A surface that mixes hydrocarbon with charge poses a double problem: a binder must cover the greasy side chains without stranding the charged ones away from water. Such a surface, largely helical and rich in arginine, was presented by a DUF3572 family protein from Sphingomonas, the target here for a nanobody. All structures and binding outcomes below came from computer prediction, and none was measured experimentally.

Target sequence: MPVTTPTDAVSLGLIALATAVSDERRARRFLNLTGIGTEELRARAADPAILAALIRFLEAFEPDLVEVAGEIGVKPDELVAARRALEEAEQQ

Starting nanobody: QVQLVETGGGLVQAGGSLRLSCAASGNISSIKNMGWFRQAPGKQRELVAAISSDGSTRYADSVKGRFTISRDNTKGSVYLQMNSLKPEDTAVYYCAATPRKYRYGMYDYWGRGTQVTVSS

Modelled complex:
Amino acid sequence: MPVTTPTDAVSLGLIALATAVSDERRARRFLNLTGIGTEELRARAADPAILAALIRFLEAFEPDLVEVAGEIGVKPDELVAARRALEEAEQQ
Amino acid sequence: QVQLVETGGGLVQAGGSLRLSCAASGNISSIKNMGWFRQAPGKQRELVAAISSDGSTRYADSVKGRFTISRDNTKGSVYLQMNSLKPEDTAVYYCAATPRKYRYGMYDYWGRGTQVTVSS
Repeated sequence: MPVTTPTDAVSLGLIALATAVSDERRARRFLNLTGIGTEELRARAADPAILAALIRFLEAFEPDLVEVAGEIGVKPDELVAARRALEEAEQQ
Repeated sequence: QVQLVETGGGLVQAGGSLRLSCAASGNISSIKNMGWFRQAPGKQRELVAAISSDGSTRYADSVKGRFTISRDNTKGSVYLQMNSLKPEDTAVYYCAATPRKYRYGMYDYWGRGTQVTVSS
């Protein structure tokens, strides 16, 4: 399913975030590499800037991107499209 | 693009000091935060020290009081003064930087690394 609106991208981003951070080691790496605090993540999980950062983190290591996409039932390209839409929303 | 080049690594006795330097070239105005990471054989790469464009610093607990990070925003340089070195500090040290483009950028720019070896 192509991701063409900010609402669709936020929904897919949230699912991707929840899936990605269920792995404790991956979650720790994500927070360390971005500087995002645990409480900030909980309070602002739907923020397009945070969701875009999460997908960029997955894109930085293709096995993670592929694994998360597979677990949620989408193609990796759909996550990349969502990241682009989230970045547009972030720039607003 | 941004290129990062580390210098200053080498072999040093325990208790000694080294100063690492990192020079940035290319679009250095696109850099927001800079930092030093290290990776020992068989271990995950870890943050050692970070410095924001406003000068705020952060250190790994294992290096607090021994290492000092500093930067020259005009030159795009970052430095790591490492004092009271221990054999446990032996690792490849990497300079890294975050892009200014994103509110929550991650370290996307990386140097090739410089070896630091601390002998007893």

Residues are numbered sequentially along each chain, not by an antibody scheme, and every change was made to the nanobody. At the outset its third binding loop, CDR3, supplied most of the contacts, while framework Phe37 lay against target Leu33. Each design was built from and compared with the best so far, called the working design.

The first change, Tyr102Asn, replaced a CDR3 ring that rested on target Arg56 and Glu87. The design underperformed badly in silico, and no reliable pose emerged. A short amide may have been costly to shield from water among these charged groups.

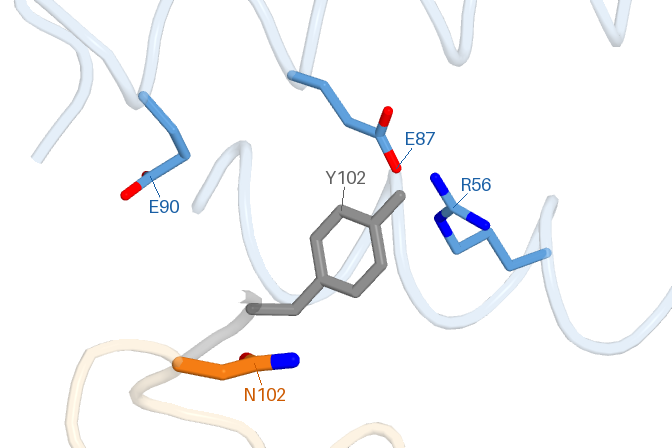
Tyr102Asn, with the old side chain in gray, the new one in orange and target Arg56, Glu87 and Glu90 in blue. These views use one predicted model apiece and draw its polar contacts as dashes; only those that persist from model to model count as bonds in the text.

Gly105Tyr put a ring on a CDR3 glycine that only grazed target Leu33 and Thr34. This design underperformed and could not be placed with confidence. There was probably too little room for so large a group.

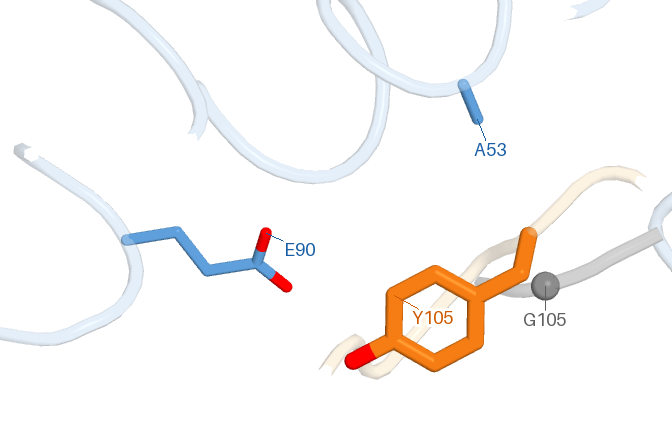
Gly105Tyr with target Ala53 and Glu90.

Thr98Asp altered a CDR3 residue with no consistent hold on the target. It outperformed in silico and became the working design. Asp98 made no lasting contact either, but framework Gln44 now met target Arg29 and hydrogen-bonded to Asn32, which framework Glu46 also touched. Nanobody Arg103 lost its salt bridge to target Asp47. The benefit was presumably indirect, perhaps through loop shape or overall charge.

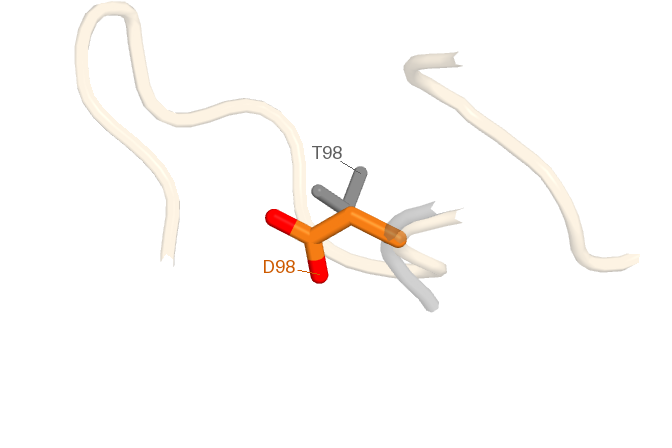
Thr98Asp, with the old nanobody laid onto the new pose.

Next came Tyr102Arg/Gly105Asn. The tyrosine had lain against target Arg56, Glu87 and Glu90, hydrogen-bonding to Glu87, and the glycine had brushed Arg56. The pair underperformed by a wide margin. Arg102 formed a salt bridge with Glu87 but sat close to Arg56, while Asn105 skimmed target Leu33 and Thr34. Repulsion between the arginines was a plausible cause, although neither change was isolated.

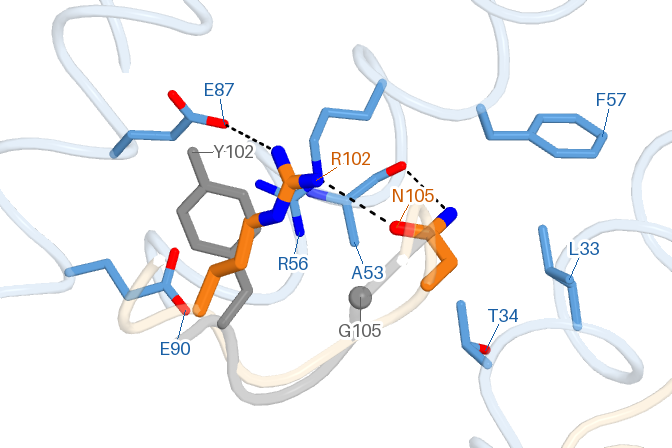
Tyr102Arg/Gly105Asn with target residues including Thr34, Arg56 and Glu87.

Tyr102Arg/Met106Ile replaced the same tyrosine along with a CDR3 methionine that leaned on target Arg56. In silico, the result underperformed heavily. Arg102 again paired with target Glu87 beside Arg56, and Ile106 made only glancing contact with Arg56 and Phe57. The recurrence strengthened the suspicion that a positive charge did not suit position 102.

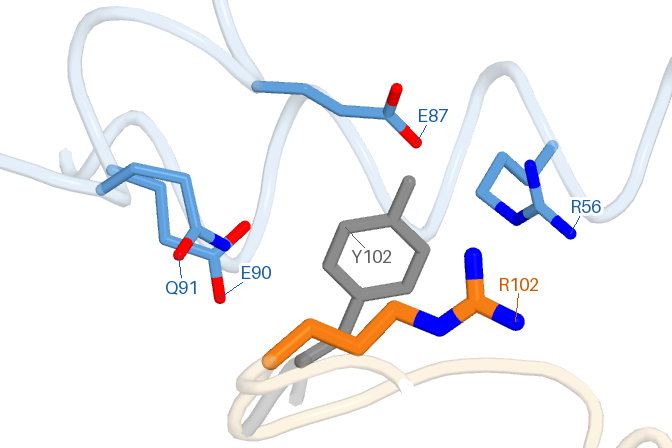
Tyr102Arg with target Arg56, Glu87, Glu90 and Gln91.

In Lys101Arg/Tyr104Thr, the CDR3 lysine had been at the edge of target Gln91. Its neighbor Tyr104 had nestled among target Thr34, Ile36, Ala49, Ile50 and Ala53, with hydrogen bonds to Glu40 and Arg44 and a backbone hydrogen bond to Arg56. The design underperformed severely and had no dependable pose. Threonine was probably too short for that pocket, though Arg101 may have contributed.

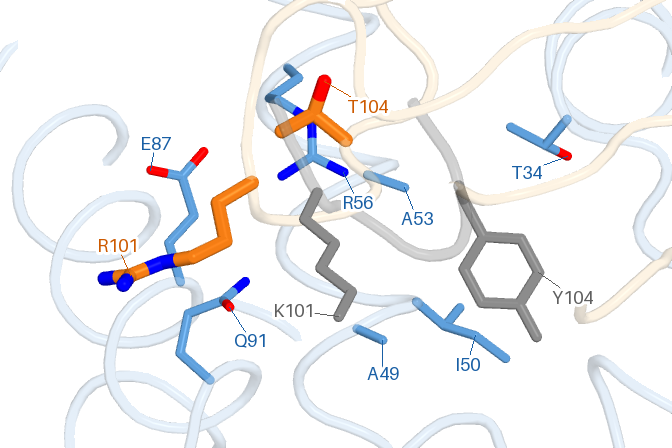
Lys101Arg/Tyr104Thr laid onto the earlier pose, with target residues including Ala49, Ile50 and Gln91.

Arg58Gly/Tyr104His exchanged the same ring for a smaller, more polar one and removed a CDR2 arginine that hydrogen-bonded to the backbone of target Thr34. It greatly underperformed the working design, leaving the pose uncertain. Either the lost bond or a poorer match to the hydrophobic pocket could have been responsible.

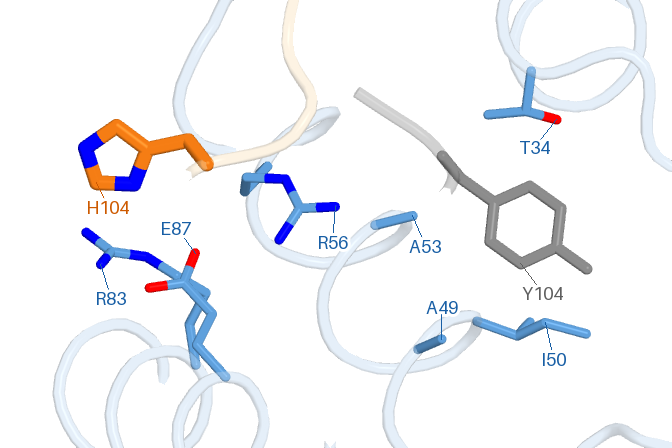
Tyr104His laid onto the earlier pose, with target residues including Thr34, Ala49 and Ile50.

Met106Ile was then made alone, at the methionine bordering target Arg56. It performed about level with the working design in silico and was not kept. Ile106 rested against both Arg56 and Phe57, so a branched hydrocarbon appeared acceptable. This pointed to Arg102 as the main liability in their earlier pairing.

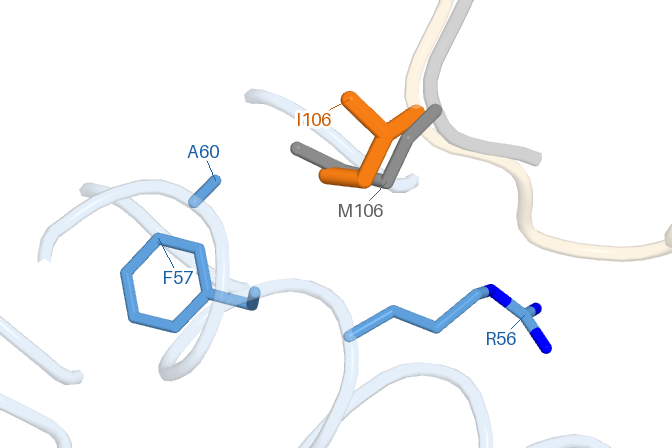
Met106Ile with target Arg56, Phe57 and Ala60.

Tyr104Asn/Gly105Arg replaced the pocket tyrosine and the glycine that brushed target Arg56. The design underperformed drastically, with no trustworthy pose. An amide in a greasy pocket and a bulky cation near Arg56 were both likely handicaps, but their effects could not be separated.

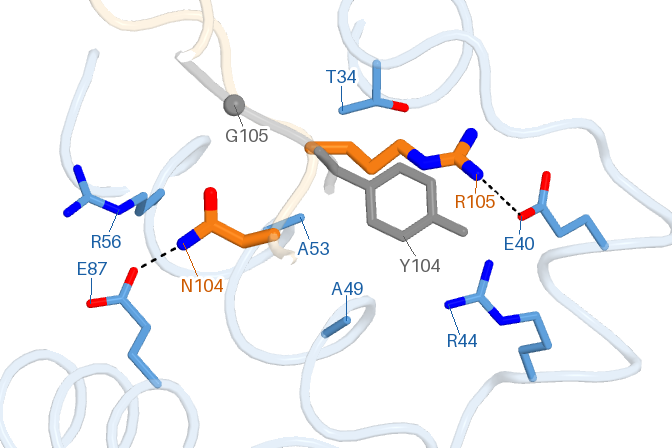
Tyr104Asn/Gly105Arg with target residues including Glu40, Ala49 and Arg56.

Arg103Gly removed a CDR3 side chain that lay near the like charge of target Arg44, at a residue with a backbone hydrogen bond to Glu90. The design underperformed in silico. Gly103 lost that bond and only grazed target Arg56, while nanobody Gln44 lost its bond to target Asn32. Glycine may have loosened the loop enough to outweigh any relief of repulsion.

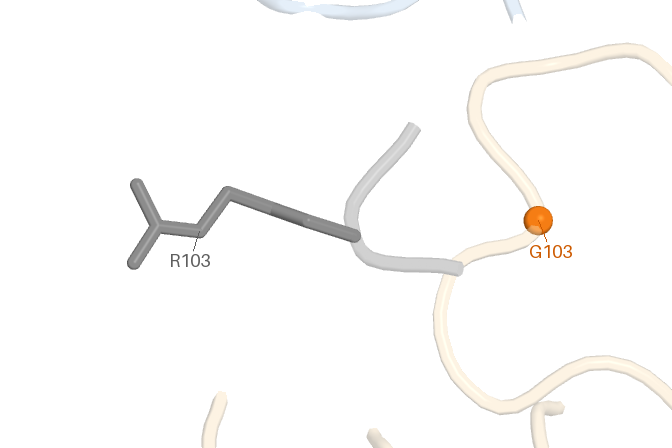
Arg103Gly, with the old nanobody laid onto the new pose.

Gly105Ser added a small side chain to the glycine near target Arg56. This outperformed the working design and replaced it. Ser105 had no persistent target contact, so contacts did not explain the gain. Serine may have restrained the backbone while adding little bulk.

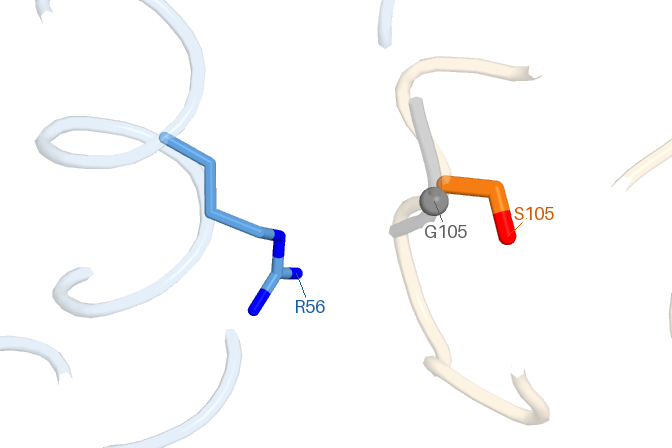
Gly105Ser with target Arg56.

Tyr104Ile placed an aliphatic group where the tyrosine filled its pocket and hydrogen-bonded to target Glu40. In silico it underperformed. Ile104 touched the same pocket residues and kept the backbone bond to target Arg56, but could not bond to Glu40. Hydrophobic contact alone apparently supplied only part of what tyrosine offered.

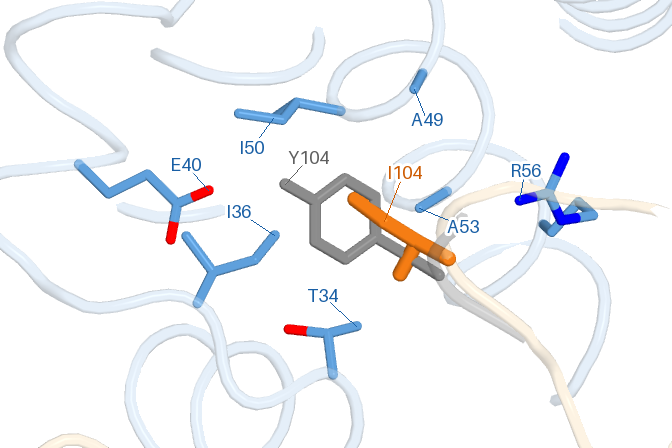
Tyr104Ile with target residues including Ile36, Glu40 and Ile50.

Met106Ile returned with Ser105 in place, the methionine now lying against target Arg56 and Phe57. This time it outperformed and was carried forward. Ile106 kept both partners, framework Gln44 reached target Arg28, and Tyr104 drew away from target Ala53. The stiffer side chain may have suited the altered loop, a reminder that a change can depend on its neighbors.

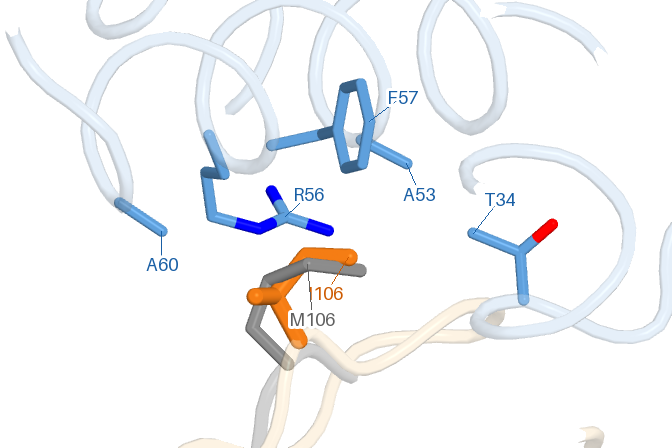
Met106Ile with target residues including Arg56, Phe57 and Ala60.

Tyr102Ala/Arg103Thr shortened two adjacent residues. The tyrosine had touched target Arg56 and hydrogen-bonded to Glu87. The arginine had contacted target Ala49, Asp47 and, through a backbone bond, Glu90, while lying near Arg44. The pair outperformed in silico and became the working design. Ala102 only brushed Glu90, whereas Thr103 kept the Ala49 contact and backbone bond and added a hydrogen bond to Glu90. Nanobody Arg100 moved against target Arg56 despite their like charges. Trading repulsion at Arg44 for a hydrogen bond may have helped, but neither change could be credited alone.

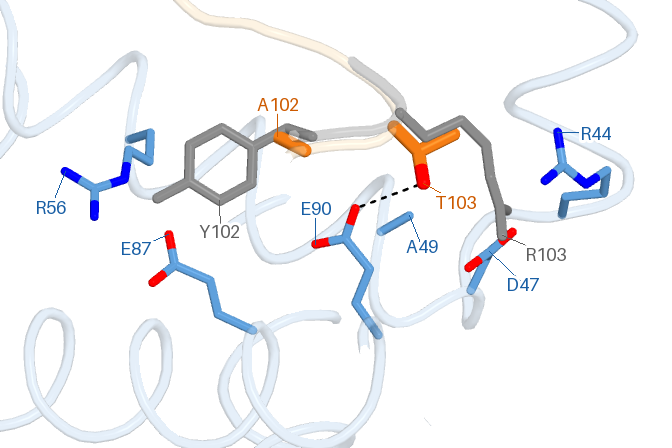
Tyr102Ala/Arg103Thr with target residues including Arg44, Ala49, Arg56 and Glu90.

Tyr104Trp enlarged a ring that sat against target Ile36, Ala49 and Ile50 and hydrogen-bonded to Glu40 and Arg44. The design underperformed sharply. Trp104 touched all these residues but lost the hydrogen bonds, suggesting that extra surface could not replace a well-placed hydroxyl.

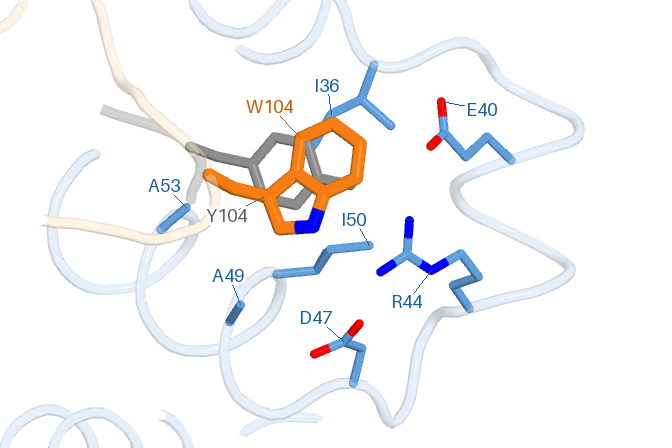
Tyr104Trp with target residues including Ile36, Glu40, Arg44 and Ile50.

Ile106Gln made the residue against target Arg56 and Phe57 polar. It underperformed by a large margin in silico. Gln106 made only faint contact with Arg56, Phe57 and Ala60, and nanobody Arg100 left Arg56. The amide was probably a poor partner for the phenyl ring and the hydrocarbon stem of the target's arginine.

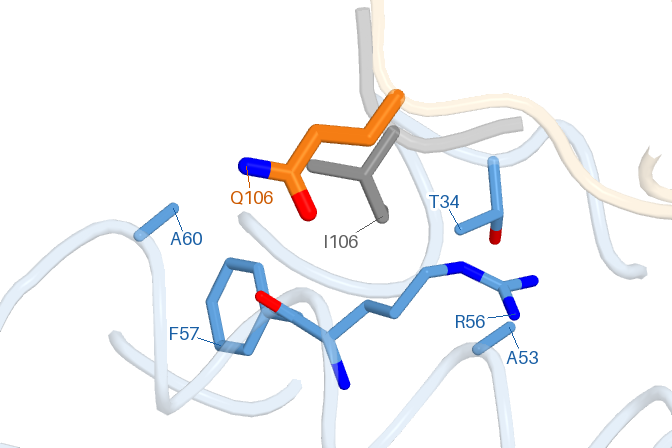
Ile106Gln with target residues including Arg56, Phe57 and Ala60.

The best design overall carried Thr98Asp/Tyr102Ala/Arg103Thr/Gly105Ser/Met106Ile. It far outperformed the starting nanobody in silico, and its interface was predicted with confidence.

Final nanobody: QVQLVETGGGLVQAGGSLRLSCAASGNISSIKNMGWFRQAPGKQRELVAAISSDGSTRYADSVKGRFTISRDNTKGSVYLQMNSLKPEDTAVYYCAADPRKATYSIYDYWGRGTQVTVSS

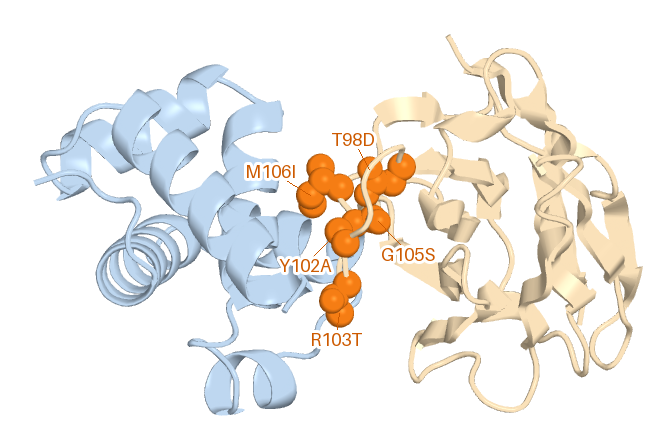
The final complex, with the target in pale blue, the nanobody in pale orange and the changed side chains as orange spheres.

For this target, the predictions favored a tyrosine at nanobody position 104, with its ring against target Ile36, Ala49 and Ile50 and its hydroxyl reaching Glu40 and Arg44. They favored a hydrophobic residue at 106, preferably isoleucine, against target Arg56 and Phe57, and threonine at 103, bonded to target Glu90, together with alanine at 102. Asp98 and a small Ser105 seemed to help indirectly. Outside CDR3, nanobody Phe37, Gln44, Glu46, Leu47 and Arg58 held the target stretch from Arg28 to Gly35, though none was varied alone. The predictions disfavored asparagine or arginine at 102, glycine at 103, bulk at 105, a polar amide at 106 and every replacement tried for Tyr104.